# Mutations at the interface of an antibody Fv and a GIY-YIG domain protein

The starting design was an antibody Fv modelled across the strands and flanking helices of a GIY-YIG domain-containing protein from Bacteria candidate phyla.

Target sequence: MYYVYILFSKKDGNLYIGYTNDLKRRLREHKSGQSIATRNRLPLLLIHYESYLKWSDAKRREKFLKGGKGRAEFKIQLQDILRELGYKHL

Starting Fv: VH: EVQLVQSGAEVKKPGSSVKVSCKASGGSFRNLFISWVRQAPGQGLEWMGGILIVVDLTNYAQKFQGRVTITADESTSTAYMELSSLRSEDTAVYYCARSVKKGYFWYVDSWGQGTLVTVSS VL: NFMLTQPHSVSESPGKTVTISCTRSSGSIGLNPVYWYQQRPGSAPTTVIYRNYNLFSGVPDRFSGSIDSSSNSASLTISGLKTEDEADYYCQSDVYNFYYTVFGGGTKLTVL

The two are predicted to dock like this:
């Protein structure tokens, strides 16, 4: 099982989008400051995840969500949580 | 079809602990969020906490922080709530509720039948 | 953090319309989706409305949900009231989805 996930940084008001084969381990790494990409952005909230049977499908989805069309999709679909959190790019 | 089946009623002494089980059937247990909600006699619903099973992420209401522990066992598709240092005020029906994710949002789609816990001297 | 306040009880005759309010104490009612649950005596709650307006599967369309920004409240409306609608009703909001949950105090609906 492979995961694509979205974190919100309460520190900077922006998102982090990643993918992993072990979502539990990866979130522990983020929370504990072991991820270079996010250690200066704590605290982080998990606001969305998706699961895929194939790694290549998860990777394709992560790439899509990082692009303009993917950002437009989750801004609409996650508008309630993003507005609640004060996400700046709505 | 989704069912949540809880363990049976319990009678406890003050100062002891209780552990209530909630066995889920139907669908994927790993993808659930399980909440625990209690209801004292004649009172409203009170959220105690919950667990997002896929990542073992627990959150507790501040009132219960330090006394409640919520866990899940994927091998038996069972969530647990343990409440320690019981008092007479903890006499209540304890419910589990399952939330499912549909696309981008969560909602409760079923509740357990409830477990009466009576704390008496 | 915020509270959700409901009237303690409401009553109305069969065939009529009743509205149960759910007023948010701080922050806009529109910031967090509102859910509604029905609880008959001796039974577990069941979902009626999710995300402000949406009927849960199997719920009659005489039930509806609404949001009113001016009063900072959500409402559950039951038209064509039936004796079987006699129950306790709770509103609820999640904060940051699953980080914590706020329930209203509950409203006893009596059908006379």
């Amino acid at each position: 099982m492979y995961y694509v996930y979205i974190l919100f940084s309460k520190k900077d008001g922006n998102l982090y989008i990643g993918y992993t084969n072990d979502l539990k381990r990866r979130l522990r790494e983020h929370k504990s400051g072991q991820s270079i990409a996010t250690r200066n952005r704590l605290p982080l909230l998990l606001i969305h995840y998706e699961s895929y049977l194939k790694w290549s499908d998860a990777k394709r989805r992560e790439k899509f969500l990082k692009g303009g069309k993917g950002r437009a999709e989750f801004k609409i679909q996650l508008q309630d949580i993003l507005r609640e959190l004060g996400y700046k790019h709505l | 079809e989704v069912q949540l089946v809880q363990s049976g009623a319990e009678v406890k002494k003050p100062g002891s602990s209780v552990k209530v089980s909630c066995k889920a059937s139907g669908g994927s247990f790993r993808n659930l969020f399980i909440s625990w909600v209690r209801q004292a006699p004649g009172q409203g619903l009170e959220w105690m906490g919950g667990i997002l099973i896929v990542v073992d992420l627990t959150n507790y209401a501040q009132k219960f922080q330090g006394r409640v522990t919520i866990t899940a066992d994927e091998s038996t598709s069972t969530a647990y709530m343990e409440l320690s240092s019981l008092r007479s005020e903890d006499t209540a029906v304890y419910y589990c509720a399952r939330s499912v994710k549909k696309g981008y949002f969560w909602y409760v789609d079923s509740w357990g039948q409830g477990t009466l816990v009576t704390v008496s001297s | 953090n915020f509270m959700l306040t409901q009237p303690h009880s409401v009553s109305e005759s069969p065939g009529k319309t009743v509205t149960i309010s759910c007023t948010r104490s701080s922050g806009s009612i529109g910031l967090n989706p509102v859910y509604w649950y029905q609880q008959r005596p001796g039974s577990a709650p069941t979902t009626v409305i999710y995300r402000n307006y949406n009927l849960f599967s199997g719920v009659p369309d005489r039930f509806s949900g609404s949001i009113d920004s001016s009063s900072n409240s959500a409402s559950l409306t039951i038209s064509g009231l039936k004796t079987e609608d006699e129950a306790d009703y709770y509103c609820q909001s999640d904060v940051y989805n699953f980080y914590y949950t706020v329930f209203g105090g509950g409203t006893k609906l009596t059908v006379l």

All structures and binding effects described here were computed, and none was measured. Numbering is sequential along each chain. HC and LC mark the binder's heavy and light chains, and residues without a prefix belong to the target.

HC V54 and HC V55 sat around L23, with HC D56 salt-bridged to neighbouring K24. HC Y104 lay among H48, F74, Q77 and L78 and hydrogen-bonded to R61 and E73. The light chain mainly faced the helix carrying D80, I81, E84 and L85. Each variant was made from and compared with the incumbent, the best design up to that point.

## HC R30->L, LC N32->P, LC Y99->H

Computed binding was about level, and the starting design stayed. HC L30 gave up a hydrogen bond to Y3, LC P32 traded one to E84 for packing against D80, and LC position 99 moved from L45 to I81. LC Y96 also lost E84, while a new hydrogen bond from HC K101 to H48 may have offset the losses.

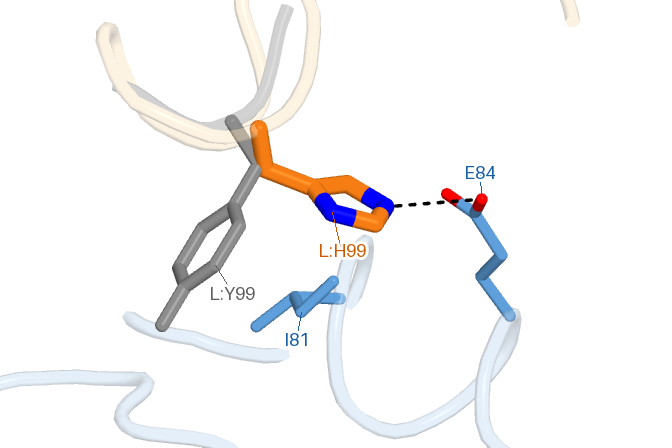
LC Y99->H near I81 and E84, with the old binder overlaid on the new pose, the old side chain gray, the new one orange and target residues blue. In every panel, a dashed line is a polar contact in that particular model; the text goes by what most predictions agree on, which may be fewer bonds.

## HC N31->H, LC G30->N, LC P33->N

This variant ranked better and became the incumbent. All three positions had only grazed the target. HC H31 now packed against Y49 and hydrogen-bonded to it, the LC N30 backbone bonded to R83, and LC N33 bonded to D80. Turning loose contacts into polar pairings probably helped, although no single mutation could be credited.

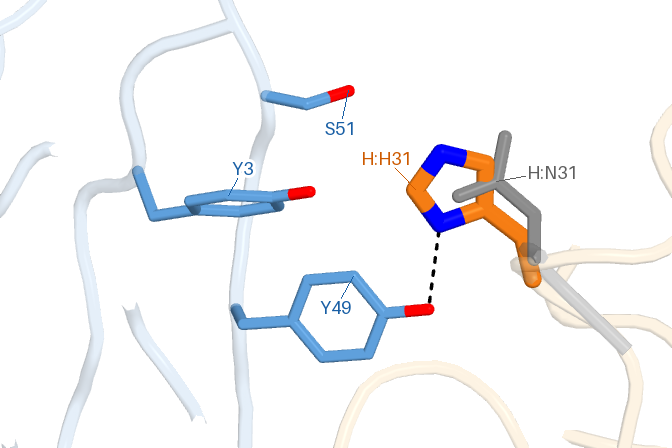
HC N31->H with Y3, Y49 and S51.

## HC Y104->F, LC L31->I, LC Y96->F

The modelled interaction got weaker. HC F104 stayed against H48, Q77 and L78 but, lacking a hydroxyl, lost the hydrogen bonds to R61 and E73. LC F96 left L45, E84 and L85 and only brushed I81, while LC I31 remained peripheral. Either tyrosine replacement could have caused the decline.

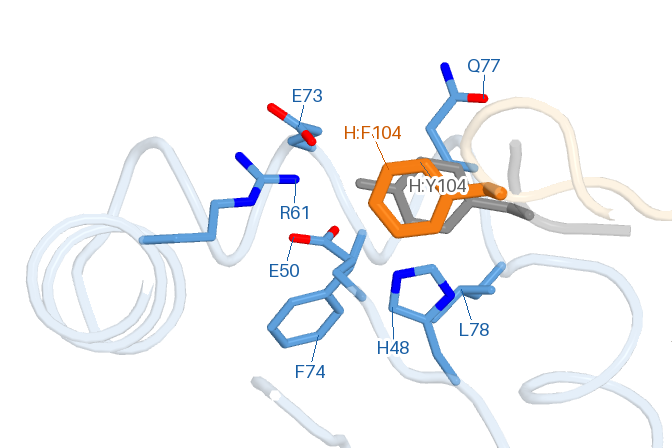
HC Y104->F among H48, R61, E73, Q77 and L78.

## HC V54->S, HC W106->Y, LC N32->F

Computed binding fell sharply, and the Fv could not be placed reliably. In the incumbent, HC V54 packed against Y3 and Y49, HC W106 lightly touched Y49, and LC N32 hydrogen-bonded to E84. Serine offers aromatic rings little nonpolar surface, and a phenyl ring cannot replace an amide hydrogen bond, so both were plausible liabilities.

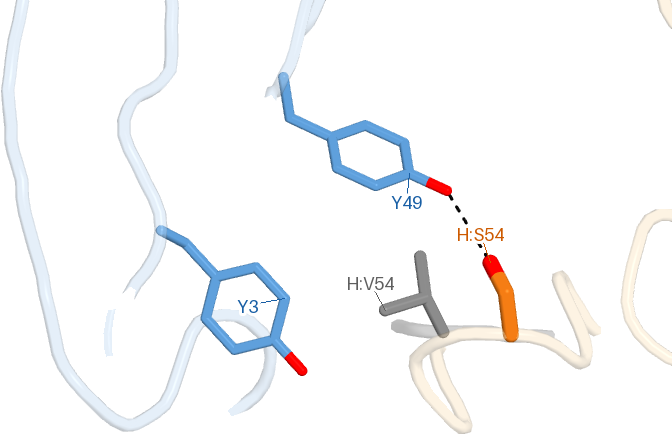
HC V54->S beside Y3 and Y49.

## HC D56->L, LC N30->F, LC N97->H

This combination was far inferior by the score and gave no dependable pose. Leucine could not preserve the salt bridge from HC D56 to K24. LC N30 had bonded to R83 through its backbone, and LC N97 had skimmed I47, I81 and E84. Without new contacts to inspect, the cause remained open.

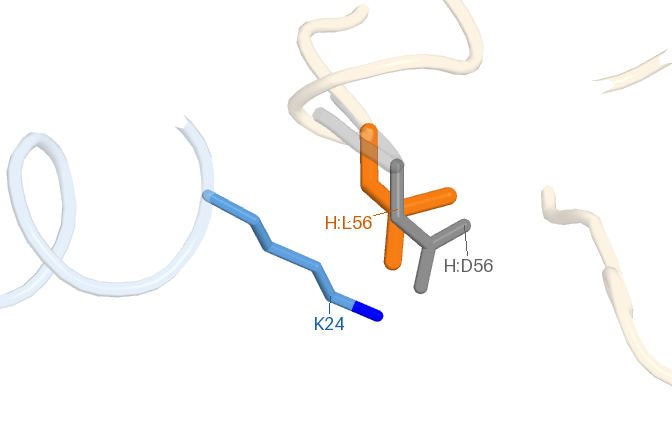
HC D56->L beside K24.

## HC H31->F, HC D56->E, LC L31->A

The variant ranked far worse, with its placement uncertain. Phenylalanine retained a ring at HC position 31 but lacked the histidine's means of hydrogen bonding to Y49. HC E56 kept the charge facing K24 on a longer side chain, and LC A31 shortened a marginal neighbour of R83 and E84. Their effects could not be separated.

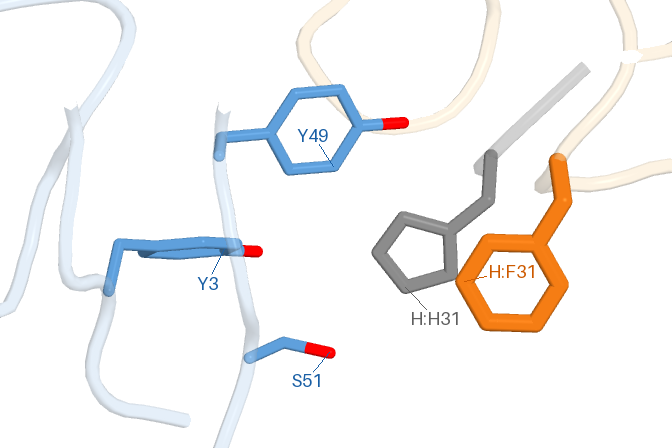
HC H31->F with Y3, Y49 and S51.

## HC R30->S, HC V55->A, LC N97->S

Computed binding went up, and all three mutations were carried forward. HC S30 lost the hydrogen bond to Y3, HC A55 loosened contact with L23, K24 and L27, and LC S97 stayed marginal. The gains appeared elsewhere: HC L52 packed against Y49, HC V54 reached L23, and framework residue HC E74 replaced HC D56 in the K24 salt bridge. Smaller side chains may have let the heavy chain settle more favorably.

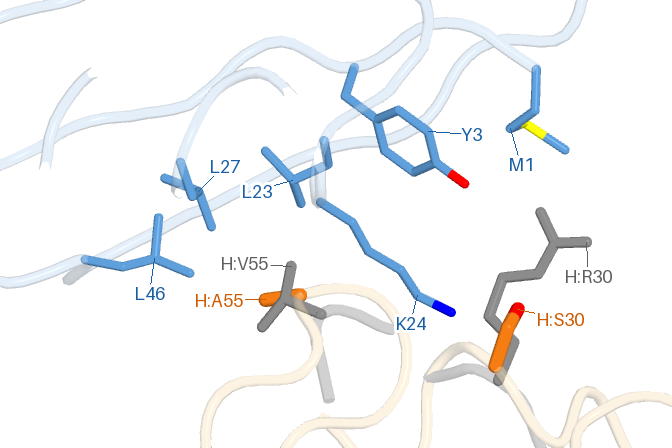
HC V55->A and HC R30->S with Y3, L23, K24, L27 and L46.

## LC L31->V, LC V95->I, LC Y96->F

The result was expected to be a weaker binder than the new incumbent. LC V31 preserved packing against E84, whereas LC I95 lost a faint contact with it. LC F96 shifted toward L46 and I47, giving up its backbone hydrogen bond to E84 and its packing against E84 and L85. That loss apparently outweighed new HC Y104 packing with E73 and F74.

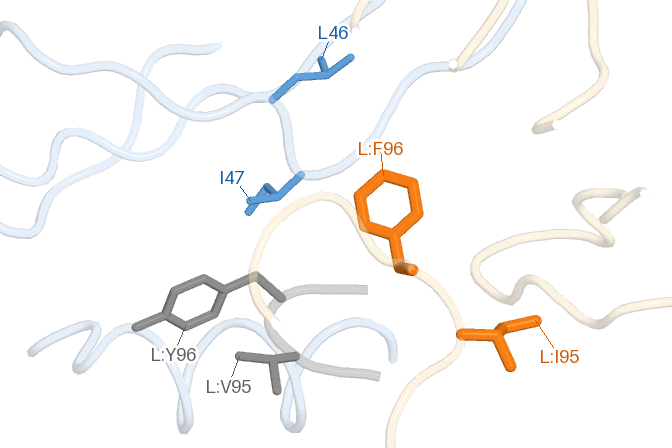
LC Y96->F and LC V95->I with L46 and I47, the old binder overlaid on the new pose.

## HC S30->R, LC L31->V, LC Y96->F

The ranking was essentially unchanged, so the incumbent remained. HC R30 regained the hydrogen bond to Y3, and the K24 salt bridge returned from HC E74 to HC D56. LC V31 again rested against E84, and this time LC F96 kept the tyrosine's contacts with E84 and L85. This suggested that the residue's seating mattered more than its hydroxyl.

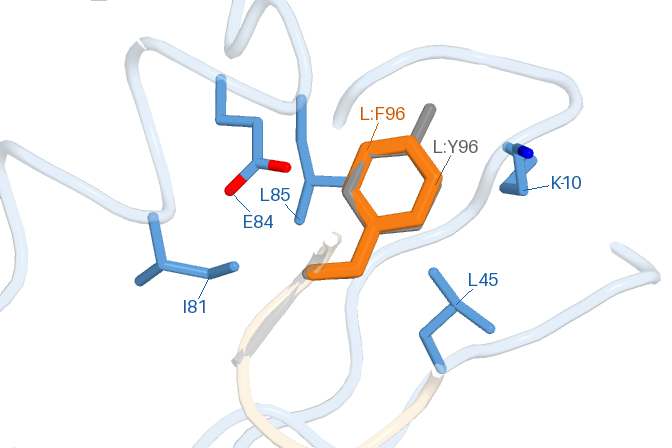
LC Y96->F among K10, L45, I81, E84 and L85.

## HC A55->I, LC Y96->K, LC Y99->R

The modelled interaction became much weaker, and no trustworthy arrangement emerged. LC Y96 had rested against E84 and L85, while LC Y99 had packed against L45 and hydrogen-bonded to the L46 backbone. Flexible cations probably suited these leucine surfaces poorly, and HC I55 also added bulk near L23 and L27.

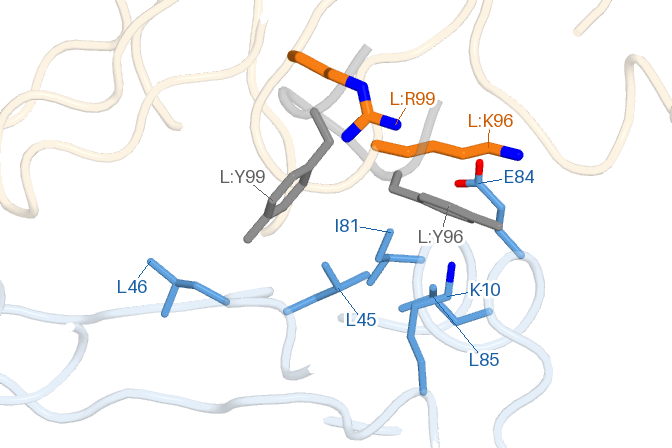
LC Y96->K and LC Y99->R with L45, L46, E84 and L85, the variant overlaid on the earlier pose.

## HC A55->R, LC F98->I, LC Y99->F

This set ranked far below the incumbent and left the binding geometry unresolved. HC R55 put a large cation where alanine had sat near K24 and several leucines, a likely mismatch. LC F99 lacked the hydroxyl that presumably bonded to the L46 backbone, and LC I98 altered a glancing contact with L46.

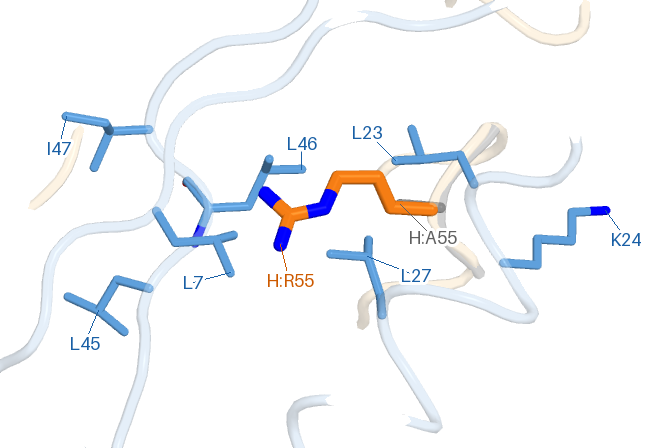
HC A55->R near L23, K24, L27 and L46, the variant overlaid on the earlier pose.

## HC H31->M, HC L52->M, LC V95->K

Computed binding went down. HC M31 lost the hydrogen bond and packing with Y49, making only light contact there. HC M52 kept Y49 and added L46, while LC K95 formed no salt bridge with nearby E84. Extra packing, including LC L31 with D80 and LC Y99 with L46, seemingly did not compensate for the histidine.

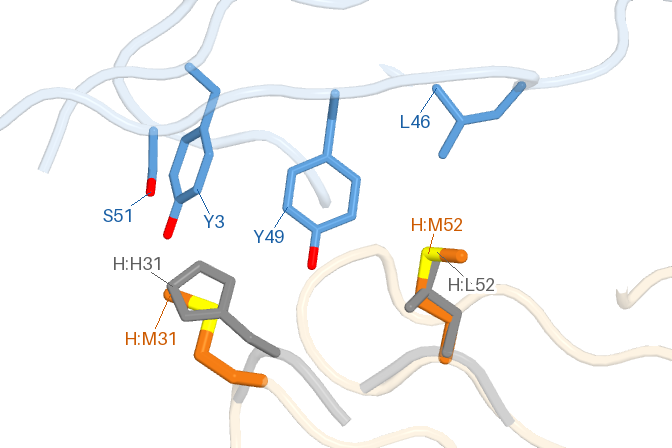
HC H31->M and HC L52->M with Y3, L46, Y49 and S51.

## HC L52->P, HC V54->L, LC Y96->S

A much weaker binder was predicted, without a reliable docking position. All three original residues had supplied packing: HC L52 with Y49, HC V54 with Y3, L23 and Y49, and LC Y96 with E84 and L85. Proline may have distorted the heavy-chain loop, and serine was probably too small to replace the ring.

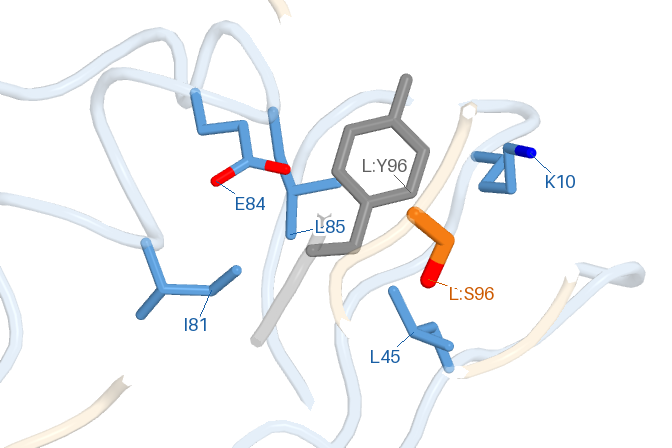
LC Y96->S among K10, L45, I81, E84 and L85.

## HC V54->L, LC L31->R, LC Y96->V

By the score, this variant was far inferior. HC L54 kept the valine's partners, but LC R31 and LC V96 both left E84, the former skimming D80 and R83 and the latter meeting I81. Hydrogen bonds from LC N32 to E84 and HC H31 to Y49 also disappeared. Disengagement from E84 was a likely contributor, despite added HC Y104 packing.

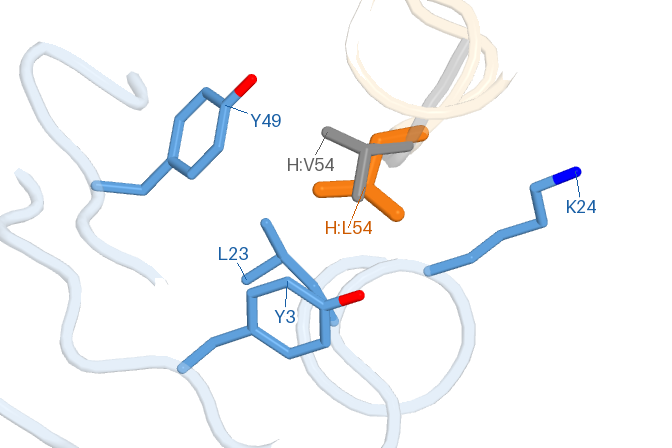
HC V54->L with Y3, L23, K24 and Y49.

## HC L52->N, HC L57->P, HC G103->I

Computed binding dropped steeply, and the complex could not be modelled with confidence. Asparagine replaced a nonpolar partner of Y49. HC L57 and HC G103 had only brushed L46 and H48, respectively, but introducing proline and removing glycine both restrict the backbone and may have reshaped the loops.

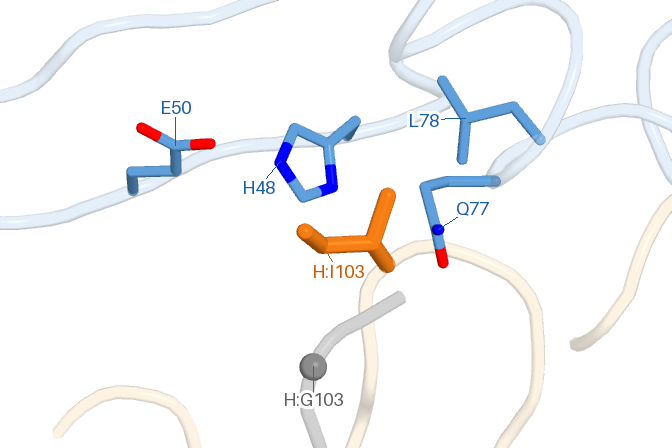
HC G103->I near H48, E50, Q77 and L78, the variant overlaid on the earlier pose.

## HC H31->N, HC A55->V, LC Y96->F

These mutations ranked far worse together. HC N31 lost the hydrogen bond and packing with Y49. HC V55 regained L23 and L27, but HC V54 lost L23 and HC E74 lost its salt bridge. LC F96 moved from E84 and L85 to I47 and I81. Losses in both chains probably outweighed new packing by HC Y104 and HC F105.

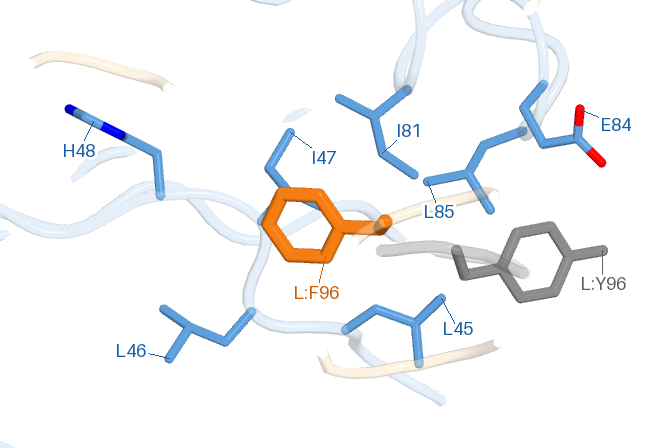
LC Y96->F with L45, I47, I81, E84 and L85.

## HC A55->K, HC Y104->Q, LC Y96->F

The modelled interaction weakened greatly, leaving no credible pose. HC Q104 lacked the ring that had lain against H48, Q77 and L78 and positioned a hydroxyl by R61 and E73. HC K55 may also have been repelled by K24. The contribution of LC F96, tolerated once before, was unclear.

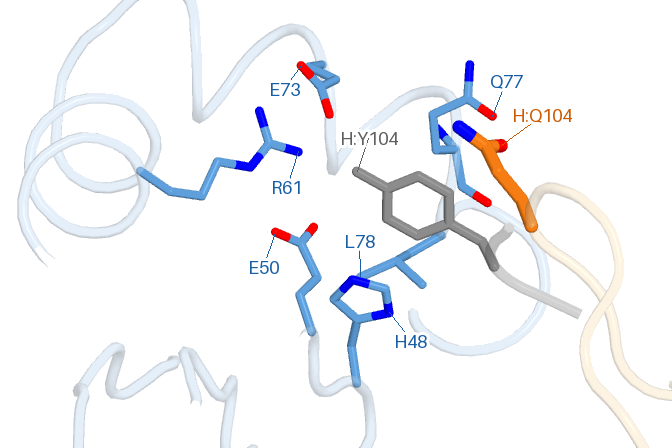
HC Y104->Q among H48, R61, E73, Q77 and L78, the variant overlaid on the earlier pose.

## HC L57->I, LC L31->V, LC S97->L

This variant was expected to be a stronger binder and replaced the incumbent. HC I57 turned a light contact with L46 into packing, and LC L97 packed against I47 and I81, where serine had hardly engaged the target. LC V31 maintained contact with E84. Matching aliphatic side chains to nonpolar surface was the likely benefit, although neither new contact was tested alone.

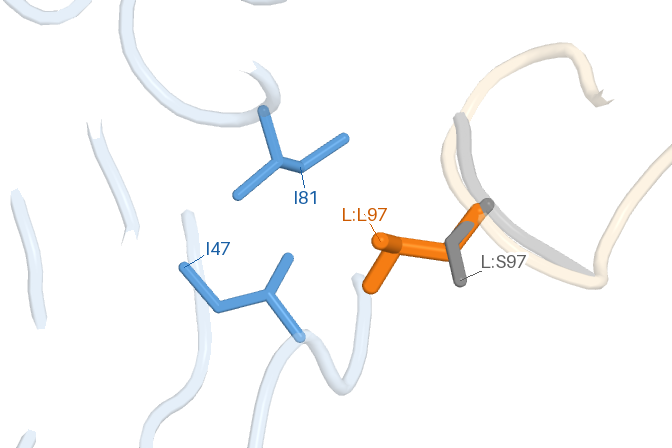
LC S97->L with I47 and I81.

## The final design

The best design combined HC R30->S, HC N31->H, HC V55->A and HC L57->I with LC G30->N, LC L31->V, LC P33->N and LC N97->L. It ranked far better than the start, and its interface was predicted with confidence.

Final Fv: VH: EVQLVQSGAEVKKPGSSVKVSCKASGGSFSHLFISWVRQAPGQGLEWMGGILIVADITNYAQKFQGRVTITADESTSTAYMELSSLRSEDTAVYYCARSVKKGYFWYVDSWGQGTLVTVSS VL: NFMLTQPHSVSESPGKTVTISCTRSSGSINVNNVYWYQQRPGSAPTTVIYRNYNLFSGVPDRFSGSIDSSSNSASLTISGLKTEDEADYYCQSDVYLFYYTVFGGGTKLTVL

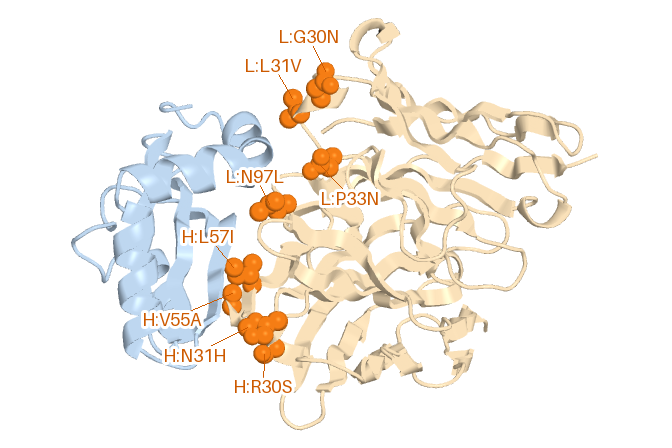
The final complex, with the target pale blue, the binder pale orange and side chains that differ from the start as orange spheres.

## What the predictions favored

Because mutations came in groups, preferences at single positions remained inferences. Around Y3, L23 and Y49, the predictions favored a hydrogen-bonding ring at HC H31 and aliphatic packing from HC L52 and HC V54. They also favored a small residue at HC position 55 and an acidic partner for K24. Tyrosine suited HC position 104, combining packing against H48, Q77 and L78 with hydrogen bonds to R61 and E73.

The nonpolar surface of L45, L46, I47 and I81 was best served by HC I57, LC L97 and LC Y99. At E84, the predictions favored a hydrogen bond from LC N32, leucine or valine at LC position 31, and an aromatic residue at LC position 96 with its backbone bond intact, most reliably tyrosine. Changes to avoid, each seen only in poorly ranked combinations, included large or cationic residues at HC position 55, proline at HC positions 52 and 57, replacement of HC H31 or HC Y104, and loss of the ring at LC position 96.